Q: A phenylalanine sits among the helices of this site, on an HPt domain-containing protein from the Terrabacteria group. How does the nanobody meet it?

Target: MNLKECYKKLGGDYDEVLTRLYSEDMIRRFLIKFLNDGTYKLLLEKLEAQDYQEAFRAAHTLKGICDNLGLSNLRKSSSMLTEALRPGDPSEDLVVLRNQVCIDYEQAVAAIQALG

Starting nanobody: DVQLVESGGGLVQPGGSLRLSCAASGFLYRINGMGWFRQAPGKEREFIGAIDWSTGSTYYAISERGRFTISRDNSKNTLYLQMNSLRPEDTAVYYCAAIEFISDLDRGGSLTIYWGQGTLVTVSS

This is the structural model for those sequences.
């Protein structure tokens, strides 16, 4: 699978990411760095512990990573979870939102791992 | 902040060679990679190649034709660009870049590219 096909699965705009990161080699390297990033695991741990302040910080961090790398499906779901966790706002059903983040994360990992 | 200072540019004849240096200073522990770009008059900035700062692996733009070699000296936090068989179309301002990828709960997630001021390379007979 090439980067164009990968970005279709990620919901992102390949041409925009290429402009931002200047080469396919740079894109590939930062996608691999995302696979080794611990933010997603930390988000799940904080949600399970009901540590919503730290879960908010982890969700916000994940959203920022996704925004910079063009992981647009995961950016959208992590953004919705971030807003549900934002201090001072009423919480929505966190289980549904967390589950959508998990789905989008697993899809993103599978797409990145399938790169040729 | 990260500071990058390029040096080694100048006038060189076609077929000649030149070695550029980029001295890095500041908060370098967060830098994931460093690389070289160039910008000819009236053109967009063009990627030449980069090195992964943790592994030392180098990679080059597809358009690069084997005349340029990137290396580093970790003890001096310095990146090098060795340019051989230079041609007039290599005339450009050459920029060093450092790439910072942040995944940090206090600062969030971000990707930042730091640029040097550039060093002019002129290839002319």
């Amino acid at each position: 699978m090439n980067l164009k096909e990968c970005y279709k699965k990620l919901g992102g705009d390949y041409d925009e990411v290429l402009t931002r990161l200047y080469s396919e080699d740079m894109i590939r390297r930062f996608l691999i760095k995302f696979l080794n990033d611990g933010t997603y695991k930390l988000l799940l741990e904080k949600l399970e512990a009901q540590d919503y302040q730290e879960a908010f910080r982890a969700a916000h961090t994940l959203k920022g990573i996704c925004d910079n790398l063009g992981l647009s499906n995961l950016r959208k779901s992590s953004s919705m979870l971030t807003e549900a966790l934002r201090p001072g706002d009423p919480s929505e059903d966190l289980v549904v939102l967390r589950n959508q983040v998990c789905i989008d994360y697993e899809q993103a990992v599978a797409a990145i791992q399938a790169l040729g | 902040d990260v500071q990058l200072v390029e040096s080694g540019g100048g006038l060189v004849q076609p077929g000649g060679s030149l070695r550029l240096s980029c001295a890095a200073s500041g908060f370098l522990y967060r830098i994931n990679g460093m690389g070289w770009f160039r910008q000819a008059p009236g053109k967009e900035r063009e990627f030449i190649g980069a090195i992964d700062w943790s592994t030392g692996s180098t990679y080059y733009a597809i358009s690069e034709r084997g005349r340029f070699t990137i290396s580093r000296d970790n003890s001096k936090n310095t990146l090098y660009l060795q340019m051989n068989s230079l041609r007039p179309e290599d005339t450009a301002v050459y920029y060093c870049a450092a790439i910072e990828f942040i995944s940090d709960l206090d600062r969030g997630g971000s990707l930042t590219i730091y640029w040097g001021q550039g060093t002019l390379v002129t290839v002319s007979s």

A: That is target Phe30, covered by Ile99, Phe101 and Leu111 of the binder's CDR3 loop. Numbering is sequential along each chain, and mutations are always the binder's. All structures and outcomes here are predicted rather than measured. The best design so far serves as the reference.

Q: What comes of histidine in place of Gly109 and serine in place of Leu111?

A: The variant scores below the start, with no reliable pose. Leu111 lies against target Leu21, Phe30 and Asn68, so serine may sacrifice hydrophobic contact, or histidine may crowd the loop.

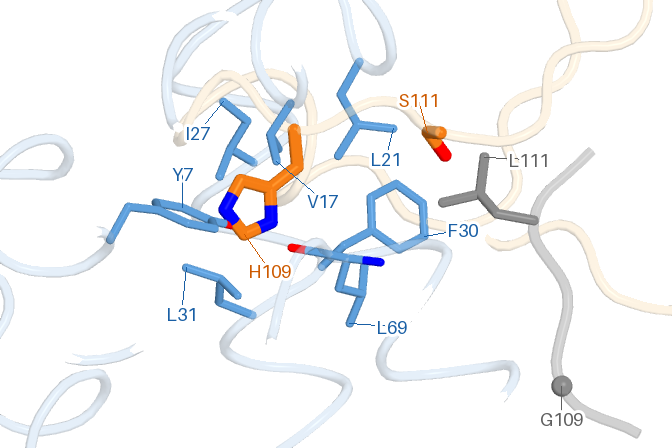
Ser111 and His109 overlaid on the earlier pose near target Leu21, Phe30 and Leu69, with old side chains gray, new ones orange and target residues blue. Only one of the repeated predictions is pictured each time, with dashes for its possible hydrogen bonds; the text goes by what most predictions agree on, which may be fewer bonds.

Q: Valine in place of Ile102?

A: The modelled interface improves, making this the reference. Either side chain only grazes target Ile65, so the contacts don't explain the gain.

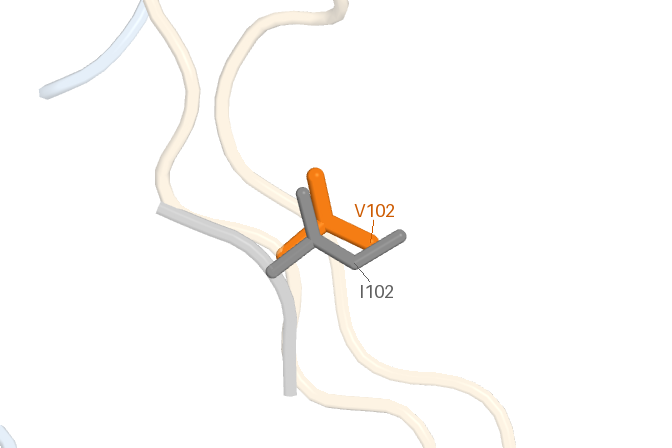
Valine in place of Ile102, with no target residue close enough to draw.

Q: Arginine in place of Tyr59, in CDR2, and valine in place of Leu105?

A: This is far inferior by the score and cannot be confidently placed. Tyr59 rests on target Arg29, which might repel another arginine; valine also shortens the reach toward target Leu42, Arg57 and Ala58.

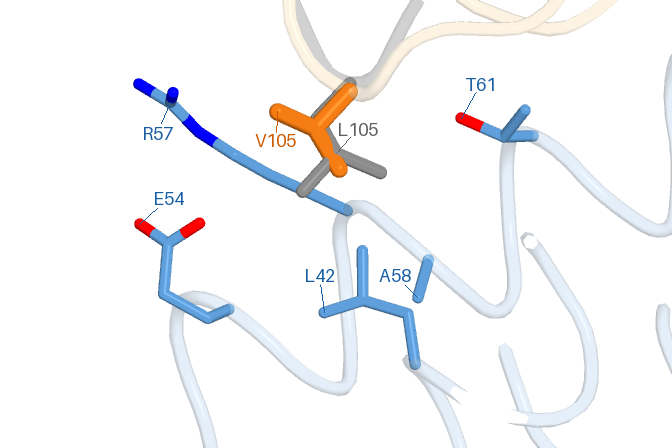
Valine in place of Leu105, near target Leu42, Arg57 and Ala58.

Q: Leucine in place of Tyr59, aspartate in place of Gly108 and threonine in place of Ser110?

A: Binding is far less likely, by the model, and the pose is uncertain. Losing the ring against target Arg29 could matter, as could enlarging residues that skim target Thr61 and Asn68.

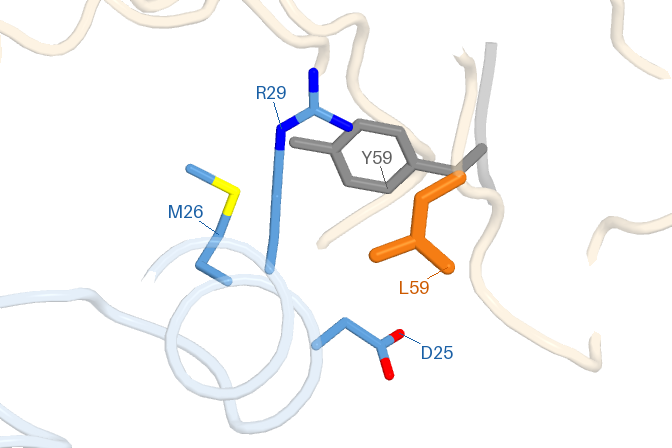
Leucine in place of Tyr59, near target Asp25, Met26 and Arg29.

Q: Aspartate in place of Asn32, arginine in place of Asp106 and isoleucine in place of Leu111?

A: This scores far above the reference and replaces it. In CDR1, Asp32 turns a glancing contact with target Lys33 into a salt bridge. Ile111 adds target Leu69, while position 106 loses its bridge to target Arg57. The new charge pair plausibly helps, but is not isolated.

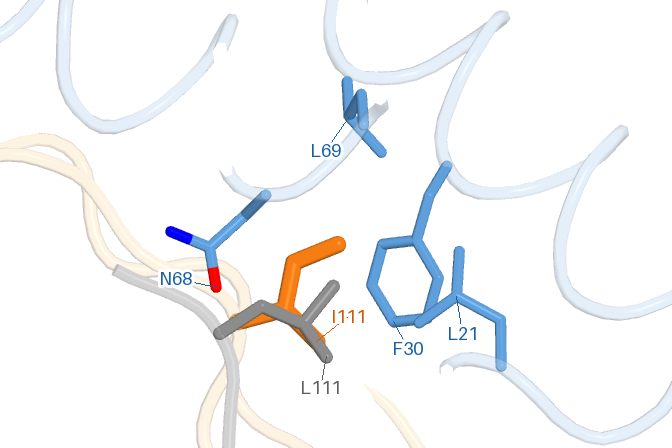
Isoleucine in place of Leu111, near target Leu21, Phe30, Asn68 and Leu69.

Q: Phenylalanine in place of Tyr59, leucine in place of Phe101 and proline in place of Asp104?

A: The modelled interface deteriorates sharply, leaving no dependable pose. Leucine may not match Phe101's span across target Phe30, Lys33, Asp37 and Ile65, and proline could disturb the backbone hydrogen bond to target Thr61.

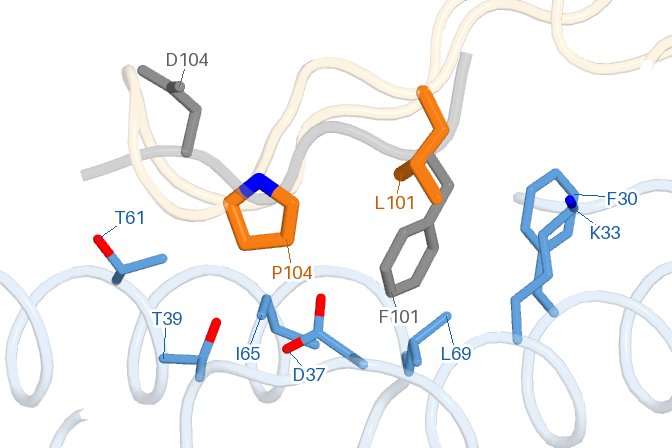
The Leu101 and Pro104 mutations, near target Phe30, Thr61 and Ile65.

Q: Asparagine in place of Asp32, tyrosine in place of Phe101 and phenylalanine in place of Ser103?

A: The variant falls far below the reference, without a trustworthy pose. It removes both the charge paired with target Lys33 and the hydroxyl bonded to target Asp37 and Thr39; either loss could hurt.

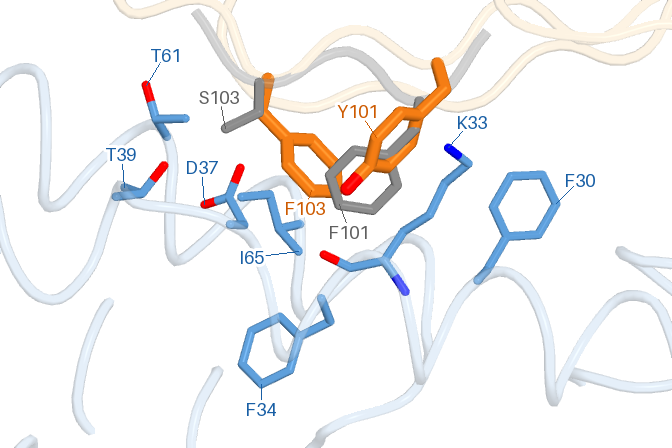
The Tyr101 and Phe103 mutations, near target Phe30, Asp37 and Thr39.

Q: Glycine in place of Ser103, tyrosine in place of Asp104 and serine in place of Gly109?

A: By the model, this is much less likely to bind, and its placement is unresolved. Glycine cannot supply Ser103's side-chain hydrogen bonds, and the other mutations may reshape CDR3.

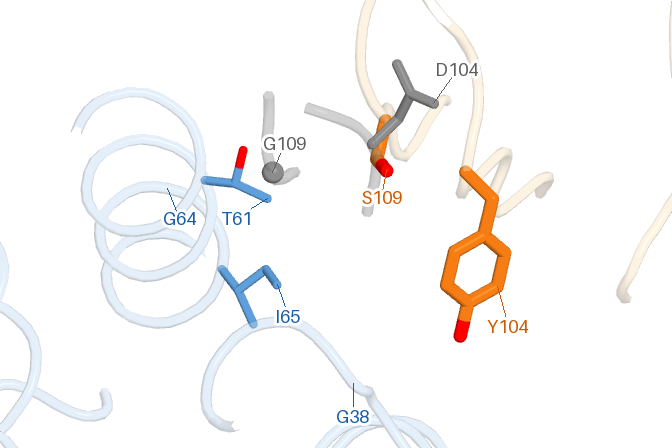
The Ser109 and Tyr104 mutations overlaid on the earlier pose, near target Thr61, Gly64 and Ile65.

Q: Asparagine in place of Tyr59 and histidine in place of Ser103?

A: It scores far lower, again with no convincing pose. Histidine may be too bulky beside target Asp37 and Thr39, while asparagine offers target Asp25 and Arg29 less surface.

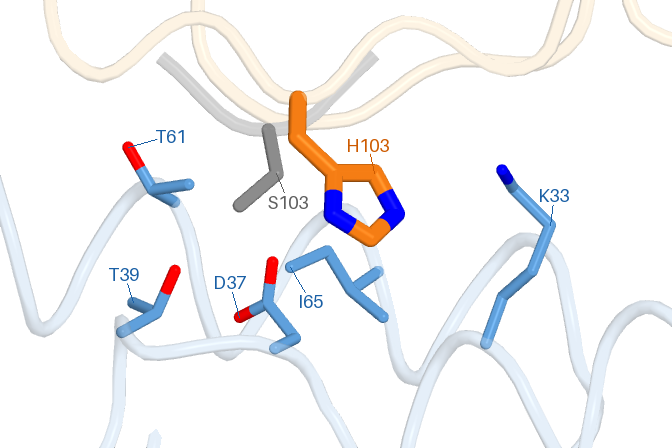
Histidine in place of Ser103, near target Asp37 and Thr39.

Q: Phenylalanine in place of Gly109 and glutamine in place of Ile111?

A: The pair is far inferior by the score, and no clear pose emerges. Like the earlier histidine and serine pair, it suggests that bulk at 109, polarity facing target Leu21 and Phe30, or both, fit poorly.

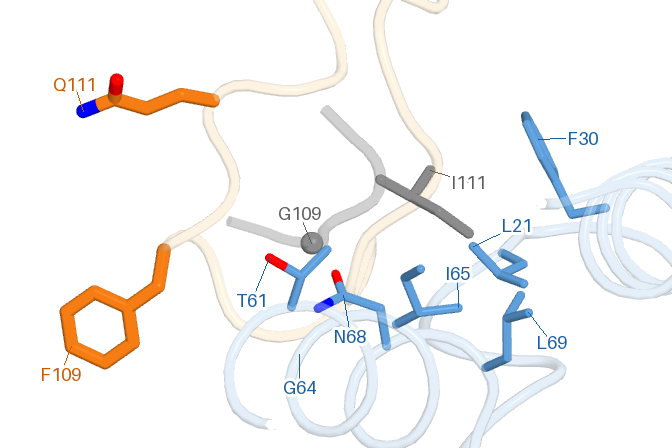
The Phe109 and Gln111 mutations overlaid on the earlier pose, near target Leu21, Phe30 and Gly64.

Q: Aspartate back in place of Arg106?

A: It scores about level, so Arg106 stays. Aspartate restores the salt bridge to target Arg57 where arginine has no lasting contact, suggesting that this bridge adds little.

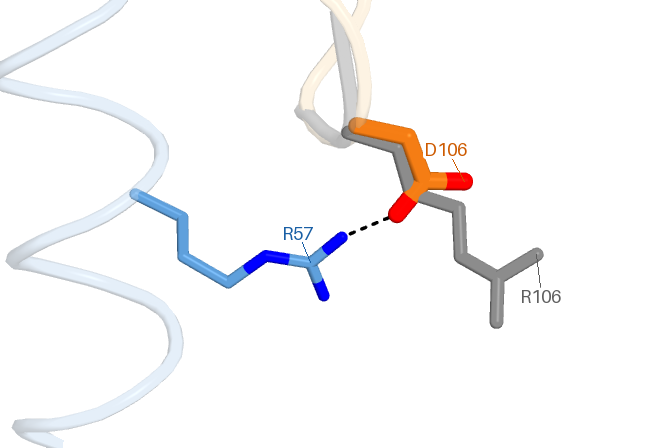
Aspartate in place of Arg106, near target Arg57.

Q: Valine in place of Leu105, threonine in place of Gly108 and serine in place of Gly109?

A: The modelled interface deteriorates greatly. Thr108 meets target Thr61 and Ser109 bonds to target Asp37, but Val105 only brushes target Leu42, and binder Ile111 loses target Leu21 and its backbone bond to Asn68. The new contacts seem to come with a displaced loop.

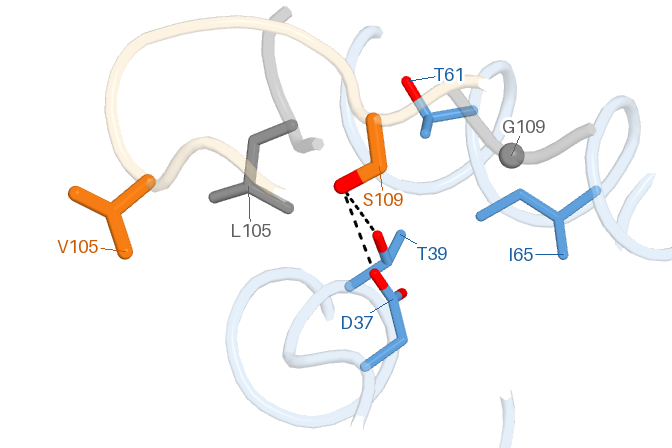
The Val105 and Ser109 mutations near target Asp37 and Thr61, with the old binder overlaid on the new pose.

Q: Aspartate in place of Gly33 and leucine in place of Ile111?

A: This is superior by the score and becomes the reference. Where glycine has no steady partner, Asp33 forms a salt bridge with target Arg29. Leu111 gives up target Leu69, so the added acid is the likelier, though unproven, cause.

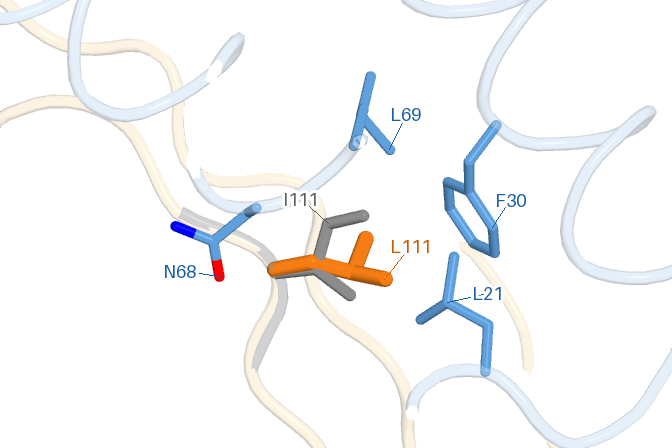
Leucine in place of Ile111, near target Leu21, Phe30, Asn68 and Leu69.

Q: Leucine in place of Tyr59, by itself?

A: It scores below the reference. Leucine keeps target Arg29 but loses Asp25, and target Lys33 switches its salt bridge from binder Asp32 to Asp33. Tyrosine's broad ring may help organize this charged patch.

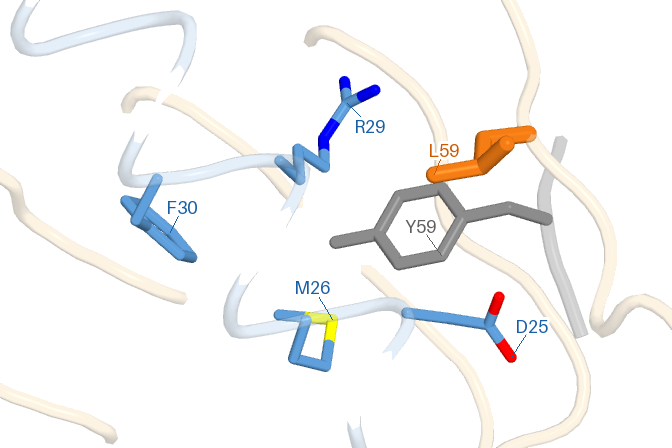
Leucine in place of Tyr59, near target Asp25, Met26, Arg29 and Phe30.

Q: Threonine in place of Leu105?

A: Binding is about as likely, by the model, and the reference stands. Contact with target Leu42 goes, as does binder Asp104's backbone bond to target Thr61, so neither appears essential.

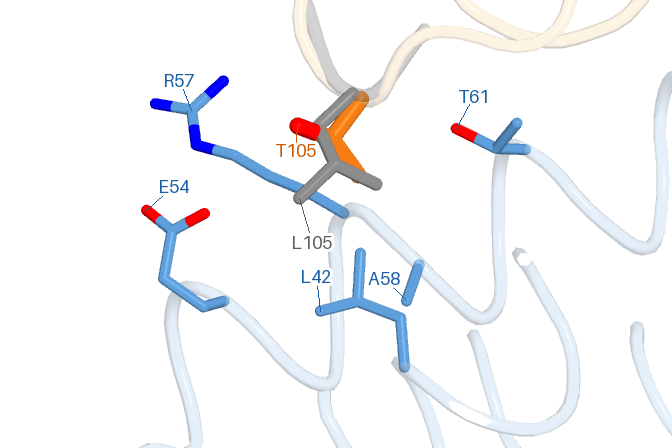
Threonine in place of Leu105, near target Leu42, Arg57 and Ala58.

Q: Serine in place of Asp52 and leucine in place of Gly108?

A: The variant scores far below the reference. A salt bridge to target Arg29 becomes a hydrogen bond, and Leu108 reaches target His60 while CDR3 loses bonds to target Thr39 and Thr61. Lost charge or added bulk could be responsible.

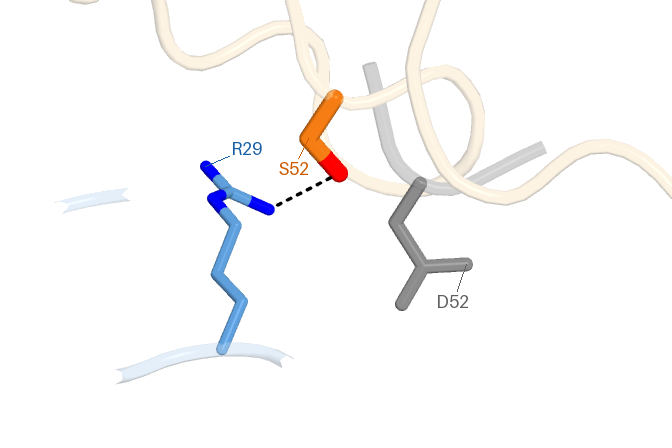
Serine in place of Asp52, near target Arg29.

Q: Aspartate in place of Tyr29, serine in place of Val102 and isoleucine in place of Leu111?

A: The score is essentially unchanged, and the reference stays. Binder position 29 has no steady contact either way, 102 still grazes target Ile65, and 111 trades target Leu21 for Leu69.

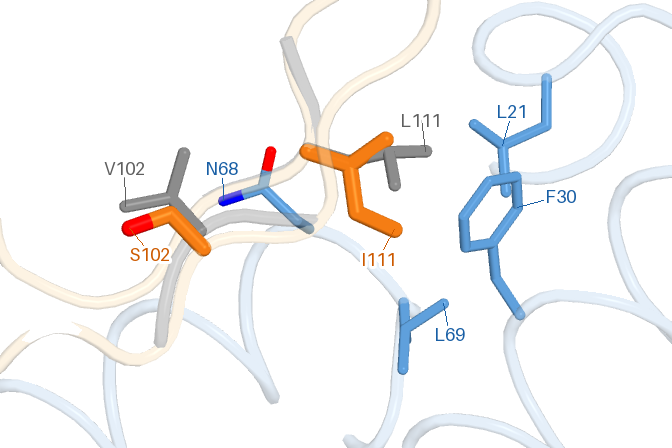
The Ile111 and Ser102 mutations, with target Leu21, Phe30, Asn68 and Leu69.

Q: Aspartate in place of Tyr29, arginine in place of Ser54 and serine in place of Val102?

A: This is inferior by the score. Position 54 has no stable partner before or after. Bonds to target Thr39 and Thr61 disappear, but they do in the previous variant too, so the contacts leave the drop unexplained.

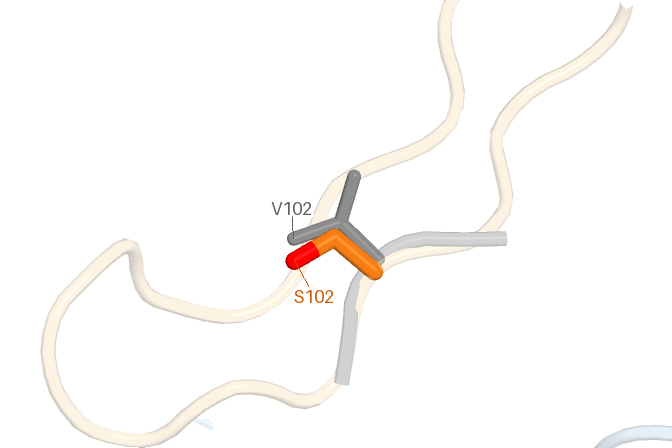
Serine in place of Val102, with no target residue close enough to draw.

Q: Which design is best overall?

A: The one carrying Asp32, Asp33, Val102 and Arg106, which scores far above the start and has a confidently predicted interface: DVQLVESGGGLVQPGGSLRLSCAASGFLYRIDDMGWFRQAPGKEREFIGAIDWSTGSTYYAISERGRFTISRDNSKNTLYLQMNSLRPEDTAVYYCAAIEFVSDLRRGGSLTIYWGQGTLVTVSS

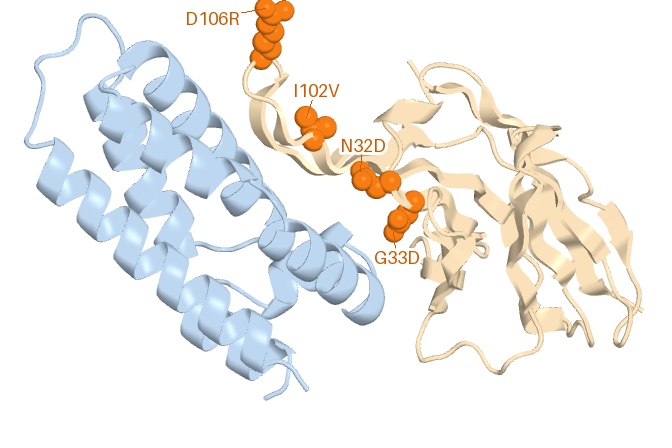
The whole complex, target pale blue and binder pale orange, with side chains that differ from the start as orange spheres.

Q: What does this target want from a binder?

A: The predictions favor acids at binder positions 32, 33 and 52, facing target Lys33 and Arg29, with tyrosine at 59 alongside. They favor hydrophobic cover for target Phe30 from Ile99, Phe101 and leucine or isoleucine at 111, plus a small hydroxyl at 103 for target Asp37 and Thr39. Binder Phe37, Ile113 and Trp115 against target Tyr22, and Phe47 against target Met26, complete the interface but are never varied.

Binder position 105 accepts threonine, and 106 either charge. Variants that enlarge Gly108 or Gly109, replace Phe101 or Ser103, or make 111 polar all score lower, so those mutations look best avoided, though each appears only in combination with others.